# Antibody substitutions against an Mce-associated membrane protein

The target is an Mce-associated membrane protein from Nocardia huaxiensis.

Target sequence: MAHADIGTGSAGFGQNDEQRAESIASDYAVGAATVDYRDFDSWQQRLKANTTPQLAAEFDGSAAQLREIIVPLRWVSTASLLAAKVISSSNGVYQVDVFIDSTATTTQSPSPVRTTITYKLTVDRNQGWKISDVSGNQF

Starting antibody Fv (heavy H: and light L:, each numbered sequentially): VH: EVQLVESGGGLVQPGGSLRLSCAASGFPKFFRYIHWVRQAPGKGLEWVAYIDLSDGSTYYADSVKGRFTISADTSKNTAYLQMNSLRAEDTAVYYCARSLTSYTDGLYFFDYWGQGTLVTVSS VL: DIQMTQSPSSLSASVGDRVTITCRASQSISYYLAWYQQKPGKAPKLLIYSVYILRSGVPSRFSGSRSGTDFTLTISSLQPEDFATYYCQQYDSPPFTFGQGTKVEIK

This is the structural model for those sequences.
């Protein structure tokens, strides 16, 4: 017998599900890294888009503090996807690393500043393919 | 409420070791950096080190490089400063500090400070 | 390393005076410059970042300016609570160095 592996947890999710998790995480990360201080409310909505209610509430709790930095600095940024990779998965929950090339303009420099941003995202198929956690730059 | 609380200061002999802790709470998401800044009695502020919480990378002032190690335990919301081969000139109040928020580079000013912990290397 | 040369080391002033404190960077730091106030026995408090931006809750009598690598903190009308030590800090590149401090004392 070819030693076929039937029904294992990680093998059971298939390449299509991993690609879907990577696409969902990538779209979220690009939105999160796209900032325009003139329309902070749109950015706040993108941070909450396609997230679980619990994560959306956390972003609402942070909004005032984020506005106090972004608006006075006149932050404008663009974002493009460098890569997205499922690092692990279990029972329909995917851990995805997303790498974003971001260029930001602020009052701190006359020239745009280019950085790489890493997002560590959890995508949960069991919660309708929503982002359930963002953990790259936090305690 | 946003808080930083240092602990672990005390009296130590030259050549000795001490580990400081910086417990953080109440910060919003998208933070990357914790810094240590020190102030010798009656003197000015001296930046010591940072850790980038996203990848664990570190940077040290030349005055402490090779003797101090900064680390973090994100499950405990705590950063550490391990101080080895202590010298009299390391006597200072040690602050941990960070900006209000940043998920990217360029925000290395210190909006939040702990109240500091005193390290005395016997003189 | 970027050196921050702050002057004067101390000054005496009266309530109501206009006070200026100067900080010079040893190389270009663009607008990556912050100012702090520190009272005895307390942690420093951020006043200004990005040369010009007042931190929330900082009175409008505080302002910052830049000419090349020379930076100035101005207190337009000194108040009793402004007697403290002031520090500049560059945050362009590590090590993120501070000026030596300026003690503002009652005349």
């Amino acid at each position: 017998m070819a030693h076929a592996d039937i029904g294992t947890g990680s093998a059971g999710f298939g390449q299509n599900d991993e690609q879907r998790a990577e696409s969902i995480a990538s779209d979220y990360a690009v939105g999160a890294a796209t900032v325009d201080y003139r329309d902070f409310d749109s950015w706040q909505q993108r941070l909450k888009a396609n997230t679980t209610p619990q994560l959306a509430a956390e972003f609402d709790g942070s909004a005032a503090q984020l506005r106090e930095i972004i608006v006075p600095l006149r932050w404008v940024s663009t974002a493009s996807l460098l890569a997205a990779k499922v690092i692990s998965s279990s029972n329909g929950v995917y851990q995805v690393d997303v790498f974003i090339d971001s260029t930001a303009t602020t009052t701190q420099s006359p020239s745009p500043v280019r950085t790489t941003i890493t997002y560590k995202l959890t995508v949960d198929r069991n919660q309708g393919w929503k982002i359930s956690d963002v953990s790259g730059n936090q305690f | 409420e946003v808080q930083l609380v240092e602990s672990g200061g005390g009296l130590v002999q030259p050549g000795g070791s001490l580990r400081l802790s910086c417990a953080a709470s109440g910060f919003p998401k998208f933070f990357r950096y914790i810094h240590w800044v020190r102030q010798a009695p009656g003197k000015g502020l001296e930046w010591v080190a940072y850790i980038d919480l996203s990848d664990g990378s570190t940077y040290y002032a030349d005055s402490v490089k090779g003797r101090f190690t900064i680390s973090a335990d994100t499950s405990k919301n705590t950063a550490y400063l391990q101080m080895n081969s202590l010298r009299a000139e390391d006597t200072a109040v040690y602050y941990c500090a960070r900006s209000l928020t940043s998920y990217t580079d360029g925000l290395y000013f210190f909006d939040y400070w702990g109240q500091g912990t005193l390290v005395t290397v016997s003189s | 390393d970027i050196q921050m040369t702050q002057s004067p080391s101390s000054l005496s002033a009266s309530v109501g005076d206009r006070v200026t404190i100067t900080c010079r960077a040893s190389q270009s730091i663009s607008y990556y410059l912050a100012w702090y106030q520190q009272k005895p026995g307390k942690a420093p408090k951020l006043l200004i970042y990005s040369v010009y931006i007042l931190r929330s809750g900082v009175p409008s009598r505080f302002s910052g300016s830049r000419s090349g690598t020379d930076f100035t903190l101005t207190i337009s009308s000194l108040q009793p609570e402004d007697f403290a030590t002031y520090y500049c800090q560059q945050y362009d590149s590590p090590p993120f160095t501070f000026g030596q401090g300026t003690k503002v004392e009652i005349k």

All structures and changes in binding described here are computed, and no measurement has confirmed them.

## The CDR-H1 region and light-chain contacts

Trial 1. Hypothetically, would H:Ile34 to Gly with L:Tyr49 to Ile make binding worse or better?

Prediction: Far worse. The starting antibody remains the working design, meaning the best so far. In it, H:Ile34 rests against target Phe139, while framework residue L:Tyr49 touches target Leu73 and hydrogen-bonds to the Glu68 backbone. The variant cannot be placed reliably, but glycine has no side chain to pack and isoleucine lacks tyrosine's hydroxyl.

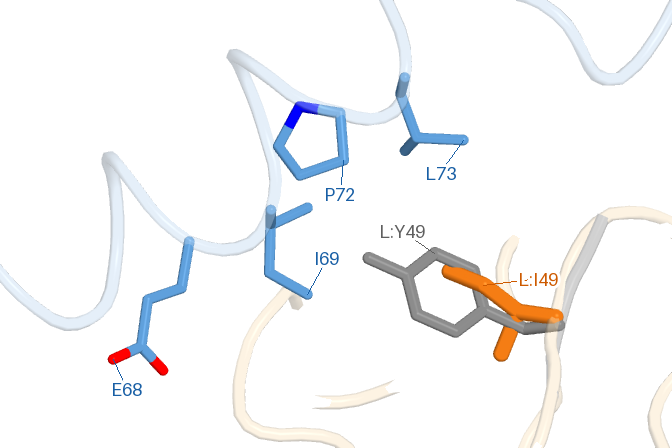
L:Tyr49 (old, gray) to Ile (new, orange) is overlaid on the earlier pose beside target Glu68 and Leu73 (blue). Here and below, any dashes link polar atoms that lie close in one sampled model; the text counts only contacts that most of the models share.

Trial 2. Is the variant with H:Phe30 to His and H:Phe31 to Trp a weaker or stronger partner?

Prediction: Much weaker, it appears, so neither is kept. In CDR-H1, H:Phe30 nestles among target Leu47, Phe59, Tyr119 and Val134, while H:Phe31 only grazes target Asn137 and Gln138. Histidine may suit that hydrophobic cluster poorly, though no dependable structure emerges.

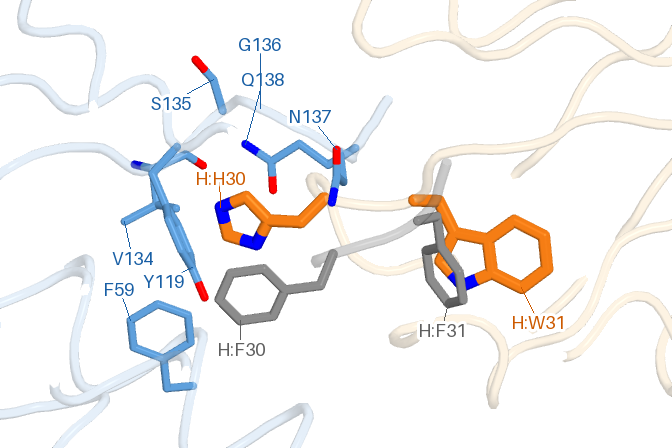
H:Phe30 to His and H:Phe31 to Trp are overlaid near target Phe59, Tyr119 and Gln138.

Trial 3. Should H:Phe30 to Val with H:Ile34 to Leu bind worse than the working design?

Prediction: Yes, far worse, and both are dropped. The side chains stay hydrophobic, but valine has less reach toward target Phe59, and leucine branches differently beside target Phe139. The new pose is uncertain, yet hydrophobicity alone seems insufficient.

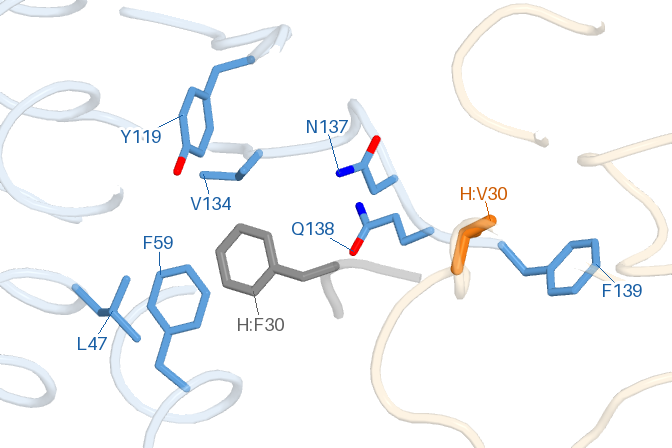
H:Phe30 to Val is overlaid near target Leu47, Phe59 and Val134.

Trial 4. Could L:Tyr49 to Asp with L:Tyr91 to Thr give a tighter hold?

Prediction: No, a far looser hold, so the working design stands. The tyrosines hydrogen-bond to the target's Glu68 backbone and Gln108, respectively. No reliable pose results; shorter side chains may miss these partners, and aspartate may repel target Glu68.

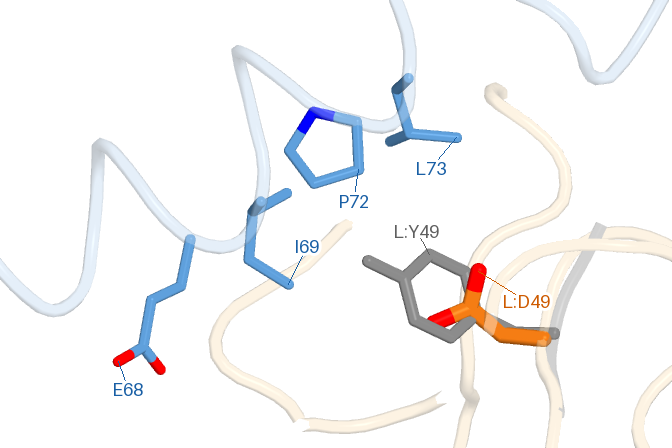
L:Tyr49 to Asp is overlaid near target Glu68 and Leu73.

Trial 5. Would H:Phe109 to Val with L:Ile53 to Phe worsen or improve binding?

Prediction: Worsen it greatly, so neither stays. H:Phe109 in CDR-H3 brushes target Ile69 and Gln108, and L:Ile53 in CDR-L2 lies against target Pro72 and Leu73. Valine might leave a gap and phenylalanine might crowd the helix, but the variant's placement is unresolved.

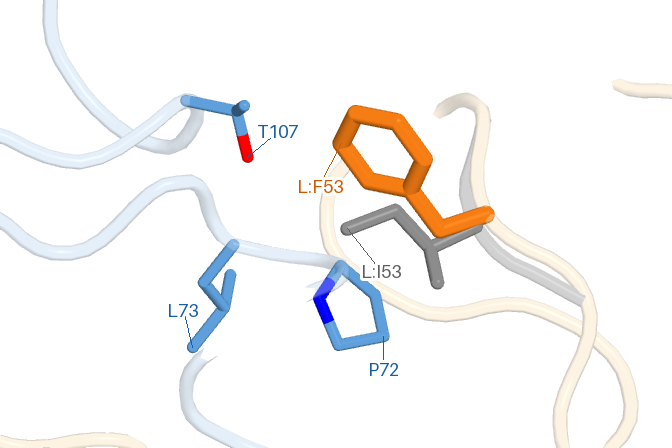
L:Ile53 to Phe is overlaid near target Pro72 and Leu73.

## CDR-H3 and the two CDR1 loops

Trial 6. Does H:Tyr103 to Lys with L:Tyr31 to Glu make a weaker or stronger partner?

Prediction: Stronger, it appears, and this becomes the working design. H:Lys103 meets target Asn137, whereas the tyrosine met Ile117. L:Glu31 preserves the packing and backbone-to-backbone hydrogen bond with target Gln108, a bond that needs no particular side chain.

The pose also shifts. H:Ser102 gains a hydrogen bond to the target's Phe139 backbone, L:Ser50 loses one to target Thr107, and H:Phe30 now lies against target Ser62, Leu66 and Gln138. The benefit may come from this rearrangement and cannot be assigned to either substitution.

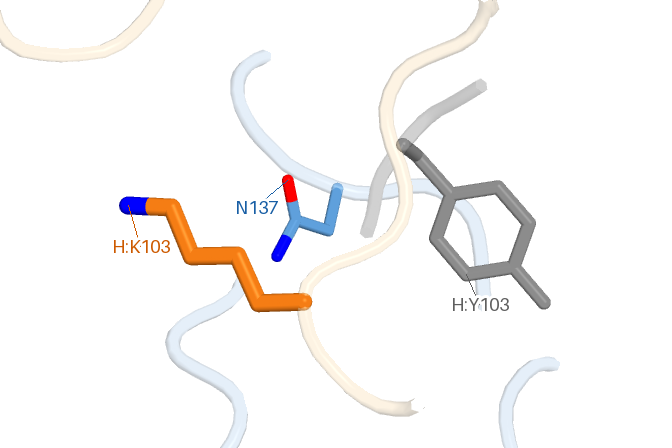
H:Tyr103 to Lys appears beside target Asn137, with the old binder overlaid on the new pose.

Trial 7. Should we expect H:Phe30 to Thr with L:Ser30 to His to bind worse than the working design?

Prediction: No, about the same, and the pair is not adopted. The smaller H:Thr30 keeps target Leu66 but loses Ser62 and Gln138. L:His30 settles against target Ser109 and Pro110, on a loop serine scarcely reached, possibly offsetting that loss.

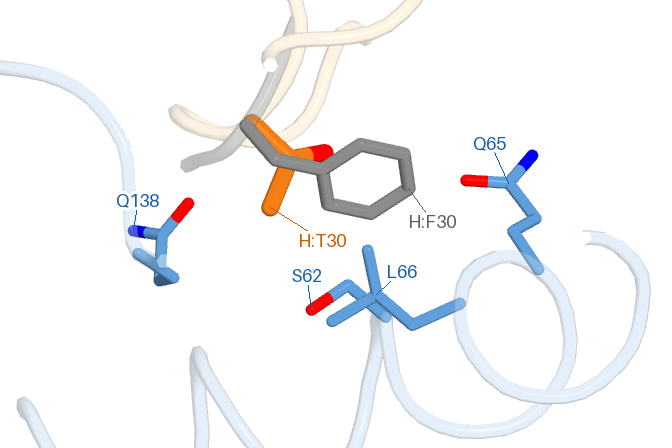
H:Phe30 to Thr is shown with target Ser62, Leu66 and Gln138.

Trial 8. Could H:Phe30 to Lys with L:Ile53 to Pro tighten the hold?

Prediction: No, it loosens sharply, and both are discarded. Lysine would bring charge beside hydrophobic target Leu66, while proline could distort the loop facing target Pro72 and Leu73. Without a trustworthy pose, both explanations remain inferences.

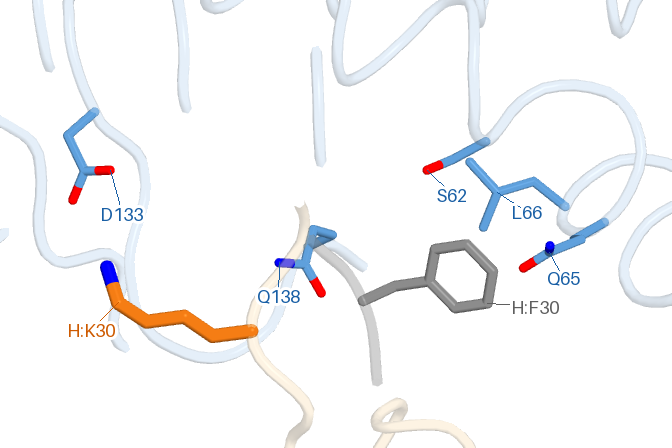
H:Phe30 to Lys is overlaid near target Leu66 and Asp133.

Trial 9. Hypothetically, would H:Phe30 to Asp with L:Glu31 to Leu make binding worse or better?

Prediction: Far worse, leaving the working design unchanged. The complex cannot be modelled with confidence. Leucine could in principle retain the backbone bond to target Gln108, so a charged aspartate near target Leu66 seems the likelier problem.

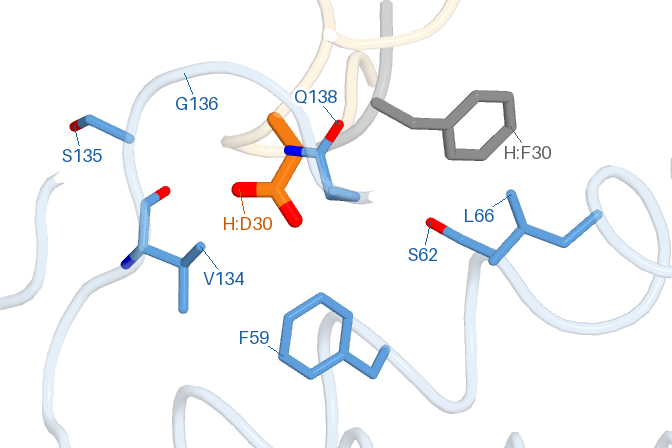
H:Phe30 to Asp is overlaid near target Phe59 and Leu66.

Trial 10. Is the variant with H:Phe30 to Thr and H:Phe109 to Tyr a weaker or stronger partner?

Prediction: Much weaker, it appears, and it is set aside. H:Phe109 now presses against target Ile69, where an added hydroxyl may fit poorly, though the new geometry is unknown. Threonine's tolerance in trial 7 casts suspicion on tyrosine, but L:His30 may have compensated there.

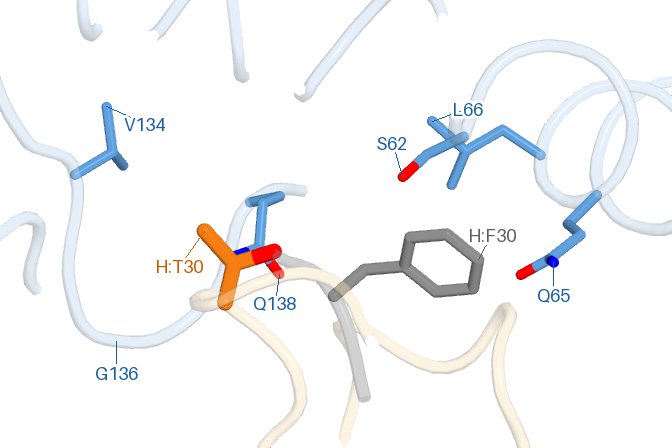
H:Phe30 to Thr is overlaid near target Ser62, Leu66 and Gln138.

## The target's helical face and adjoining strands

Trial 11. Should H:Pro28 to Phe with H:Phe31 to Trp bind worse than the working design?

Prediction: No, it should bind better, and both carry forward. H:Phe28 adds target Gly61 to proline's contact with Ser62. H:Trp31 covers target Gln65 and Leu66, where phenylalanine only skimmed Gln65. Larger rings plausibly cover the helix more fully. This also suggests histidine was the liability in trial 2, although the pose differed then.

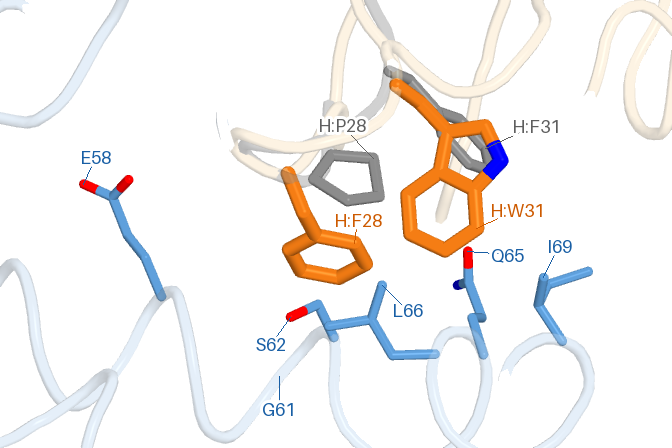
H:Pro28 to Phe and H:Phe31 to Trp appear with target Gly61, Ser62, Gln65 and Leu66.

Trial 12. Could H:Gly106 to Leu with L:Ser56 to Gln give a tighter hold?

Prediction: Yes, a tighter hold, and both join the working design. H:Leu106 keeps glycine's backbone hydrogen bond to target Gln108, while L:Gln56 touches target Glu68 but loses serine's hydrogen bond. These contacts do not explain the gain. It may be indirect, since target Gln108 gains packing from H:Asp105 and a hydrogen bond from L:Ser50.

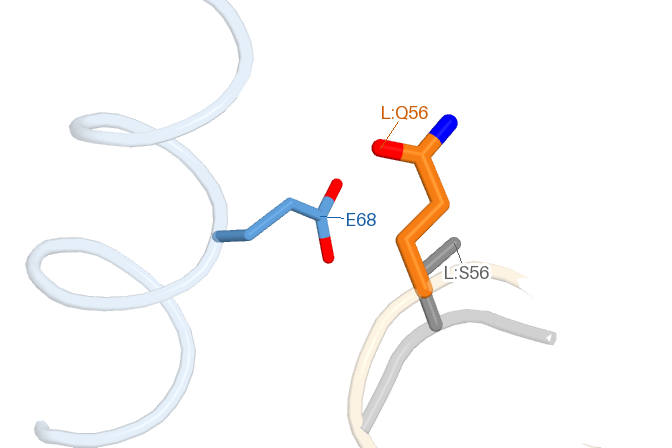
L:Ser56 to Gln is shown beside target Glu68.

Trial 13. Would H:Lys29 to Asn with H:Thr104 to Phe make binding worse or better?

Prediction: Worse, so neither is retained. H:Thr104 touches target Ala104, and phenylalanine extends across target Trp75, Val113, Ile117 and their neighbours. However, neutral H:Asn29 forfeits salt bridges to target Glu58 and Asp133, and H:Phe30 leaves target Phe59 and Leu66. Those losses may outweigh the added packing.

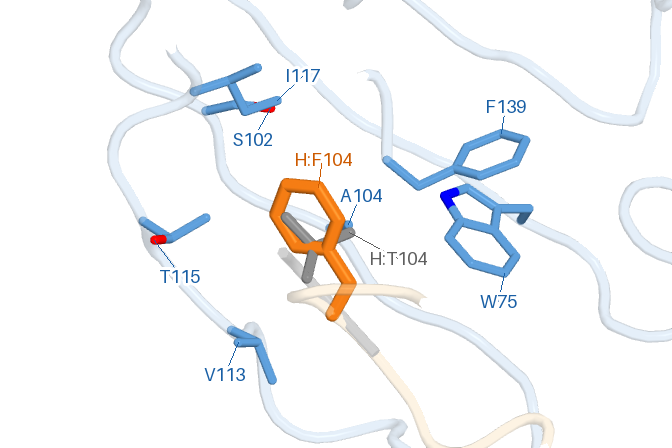
H:Thr104 to Phe is shown with target Trp75, Ala104 and Ile117.

Trial 14. Does H:Trp31 to Asp with L:Tyr49 to His make a weaker or stronger partner?

Prediction: Weaker, it appears, so the working design stays. H:Asp31 loses target Leu66 and hardly reaches Gln65. L:His49 keeps target Leu73 but loses Ile69 and the Glu68 backbone bond. Both replacements seem too small to cover the helix as before.

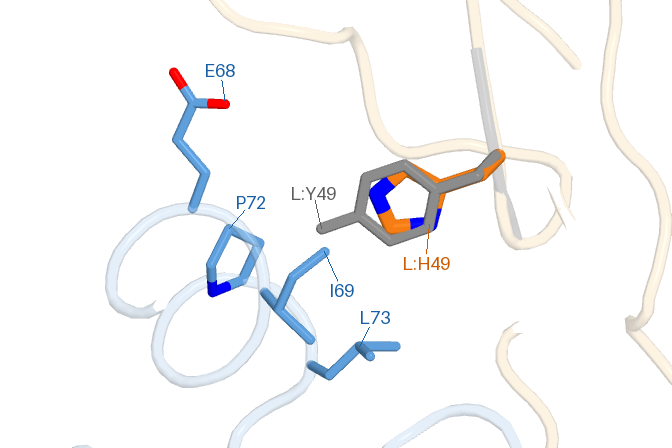
L:Tyr49 to His is shown with target Glu68, Ile69 and Leu73.

## The CDR3 loops at target Trp75 and Gln108

Trial 15. Should H:Ser102 to Arg with L:Tyr91 to Lys bind worse than the working design?

Prediction: Yes, far worse, and both are dropped. H:Ser102 fits against target Trp75 and Phe139, bonding to the latter's backbone, while L:Tyr91 touches and hydrogen-bonds to target Gln108. Long, charged replacements may not fit, though no credible pose shows this.

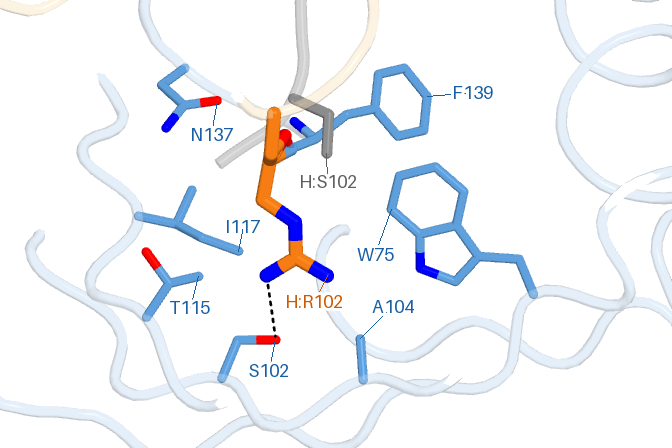
H:Ser102 to Arg is overlaid near target Trp75 and Phe139.

Trial 16. Could H:Thr104 to Leu with H:Asp105 to Phe tighten the hold?

Prediction: No, the hold is much looser, so neither is kept. H:Leu104 adds contacts with target Ser102, Thr115 and Ile117. H:Phe105 still touches target Trp75 but cannot make aspartate's hydrogen bonds to target Thr106 and Gln108. Extra hydrophobic surface apparently fails to replace them.

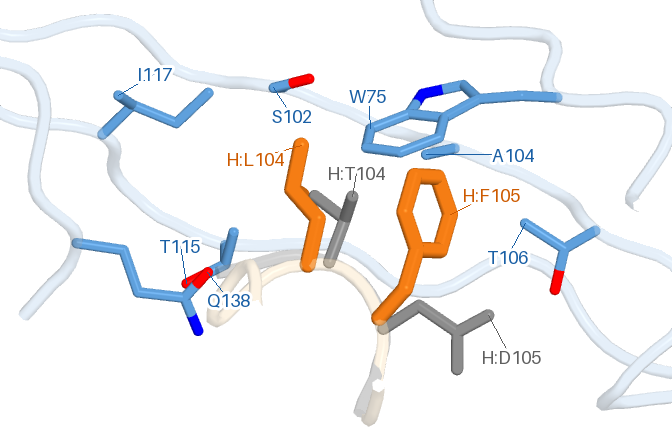
H:Thr104 to Leu and H:Asp105 to Phe appear with target Trp75, Thr106 and Ile117.

## The whole interface

The best design comes from trial 12 and is predicted to bind far better than the start. It carries H:Pro28 to Phe, H:Phe31 to Trp, H:Tyr103 to Lys, H:Gly106 to Leu, L:Tyr31 to Glu and L:Ser56 to Gln.

Final design: VH: EVQLVESGGGLVQPGGSLRLSCAASGFFKFWRYIHWVRQAPGKGLEWVAYIDLSDGSTYYADSVKGRFTISADTSKNTAYLQMNSLRAEDTAVYYCARSLTSKTDLLYFFDYWGQGTLVTVSS VL: DIQMTQSPSSLSASVGDRVTITCRASQSISEYLAWYQQKPGKAPKLLIYSVYILRQGVPSRFSGSRSGTDFTLTISSLQPEDFATYYCQQYDSPPFTFGQGTKVEIK

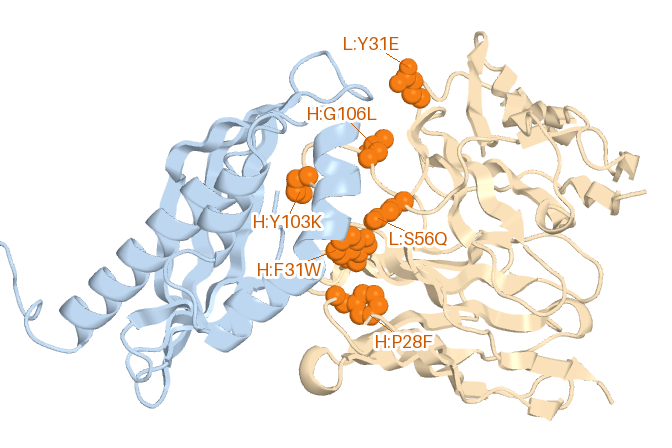
The final complex shows the target in pale blue, the binder in pale orange and substituted side chains as orange spheres.

Along the target's helical face, the predictions favor aromatic side chains at H:Phe30, H:Trp31 and L:Tyr49, supported by hydrophobic L:Ile53 and H:Phe109. They also favor a positive charge at H:Lys29, facing target Glu58 and Asp133.

On the target's loops, they favor hydrogen bonding: small H:Ser102 and the H:Lys103 backbone to target Phe139, and H:Asp105, L:Ser50, L:Tyr91 and the H:Leu106 backbone to target Gln108.

Because substitutions come in pairs, these individual preferences are inferred. The predictions argue against charge at H:30, smaller side chains at H:31 or L:49, long charged ones at H:102 or L:91, and trading salt bridges or hydrogen bonds for hydrophobic bulk in CDR-H3.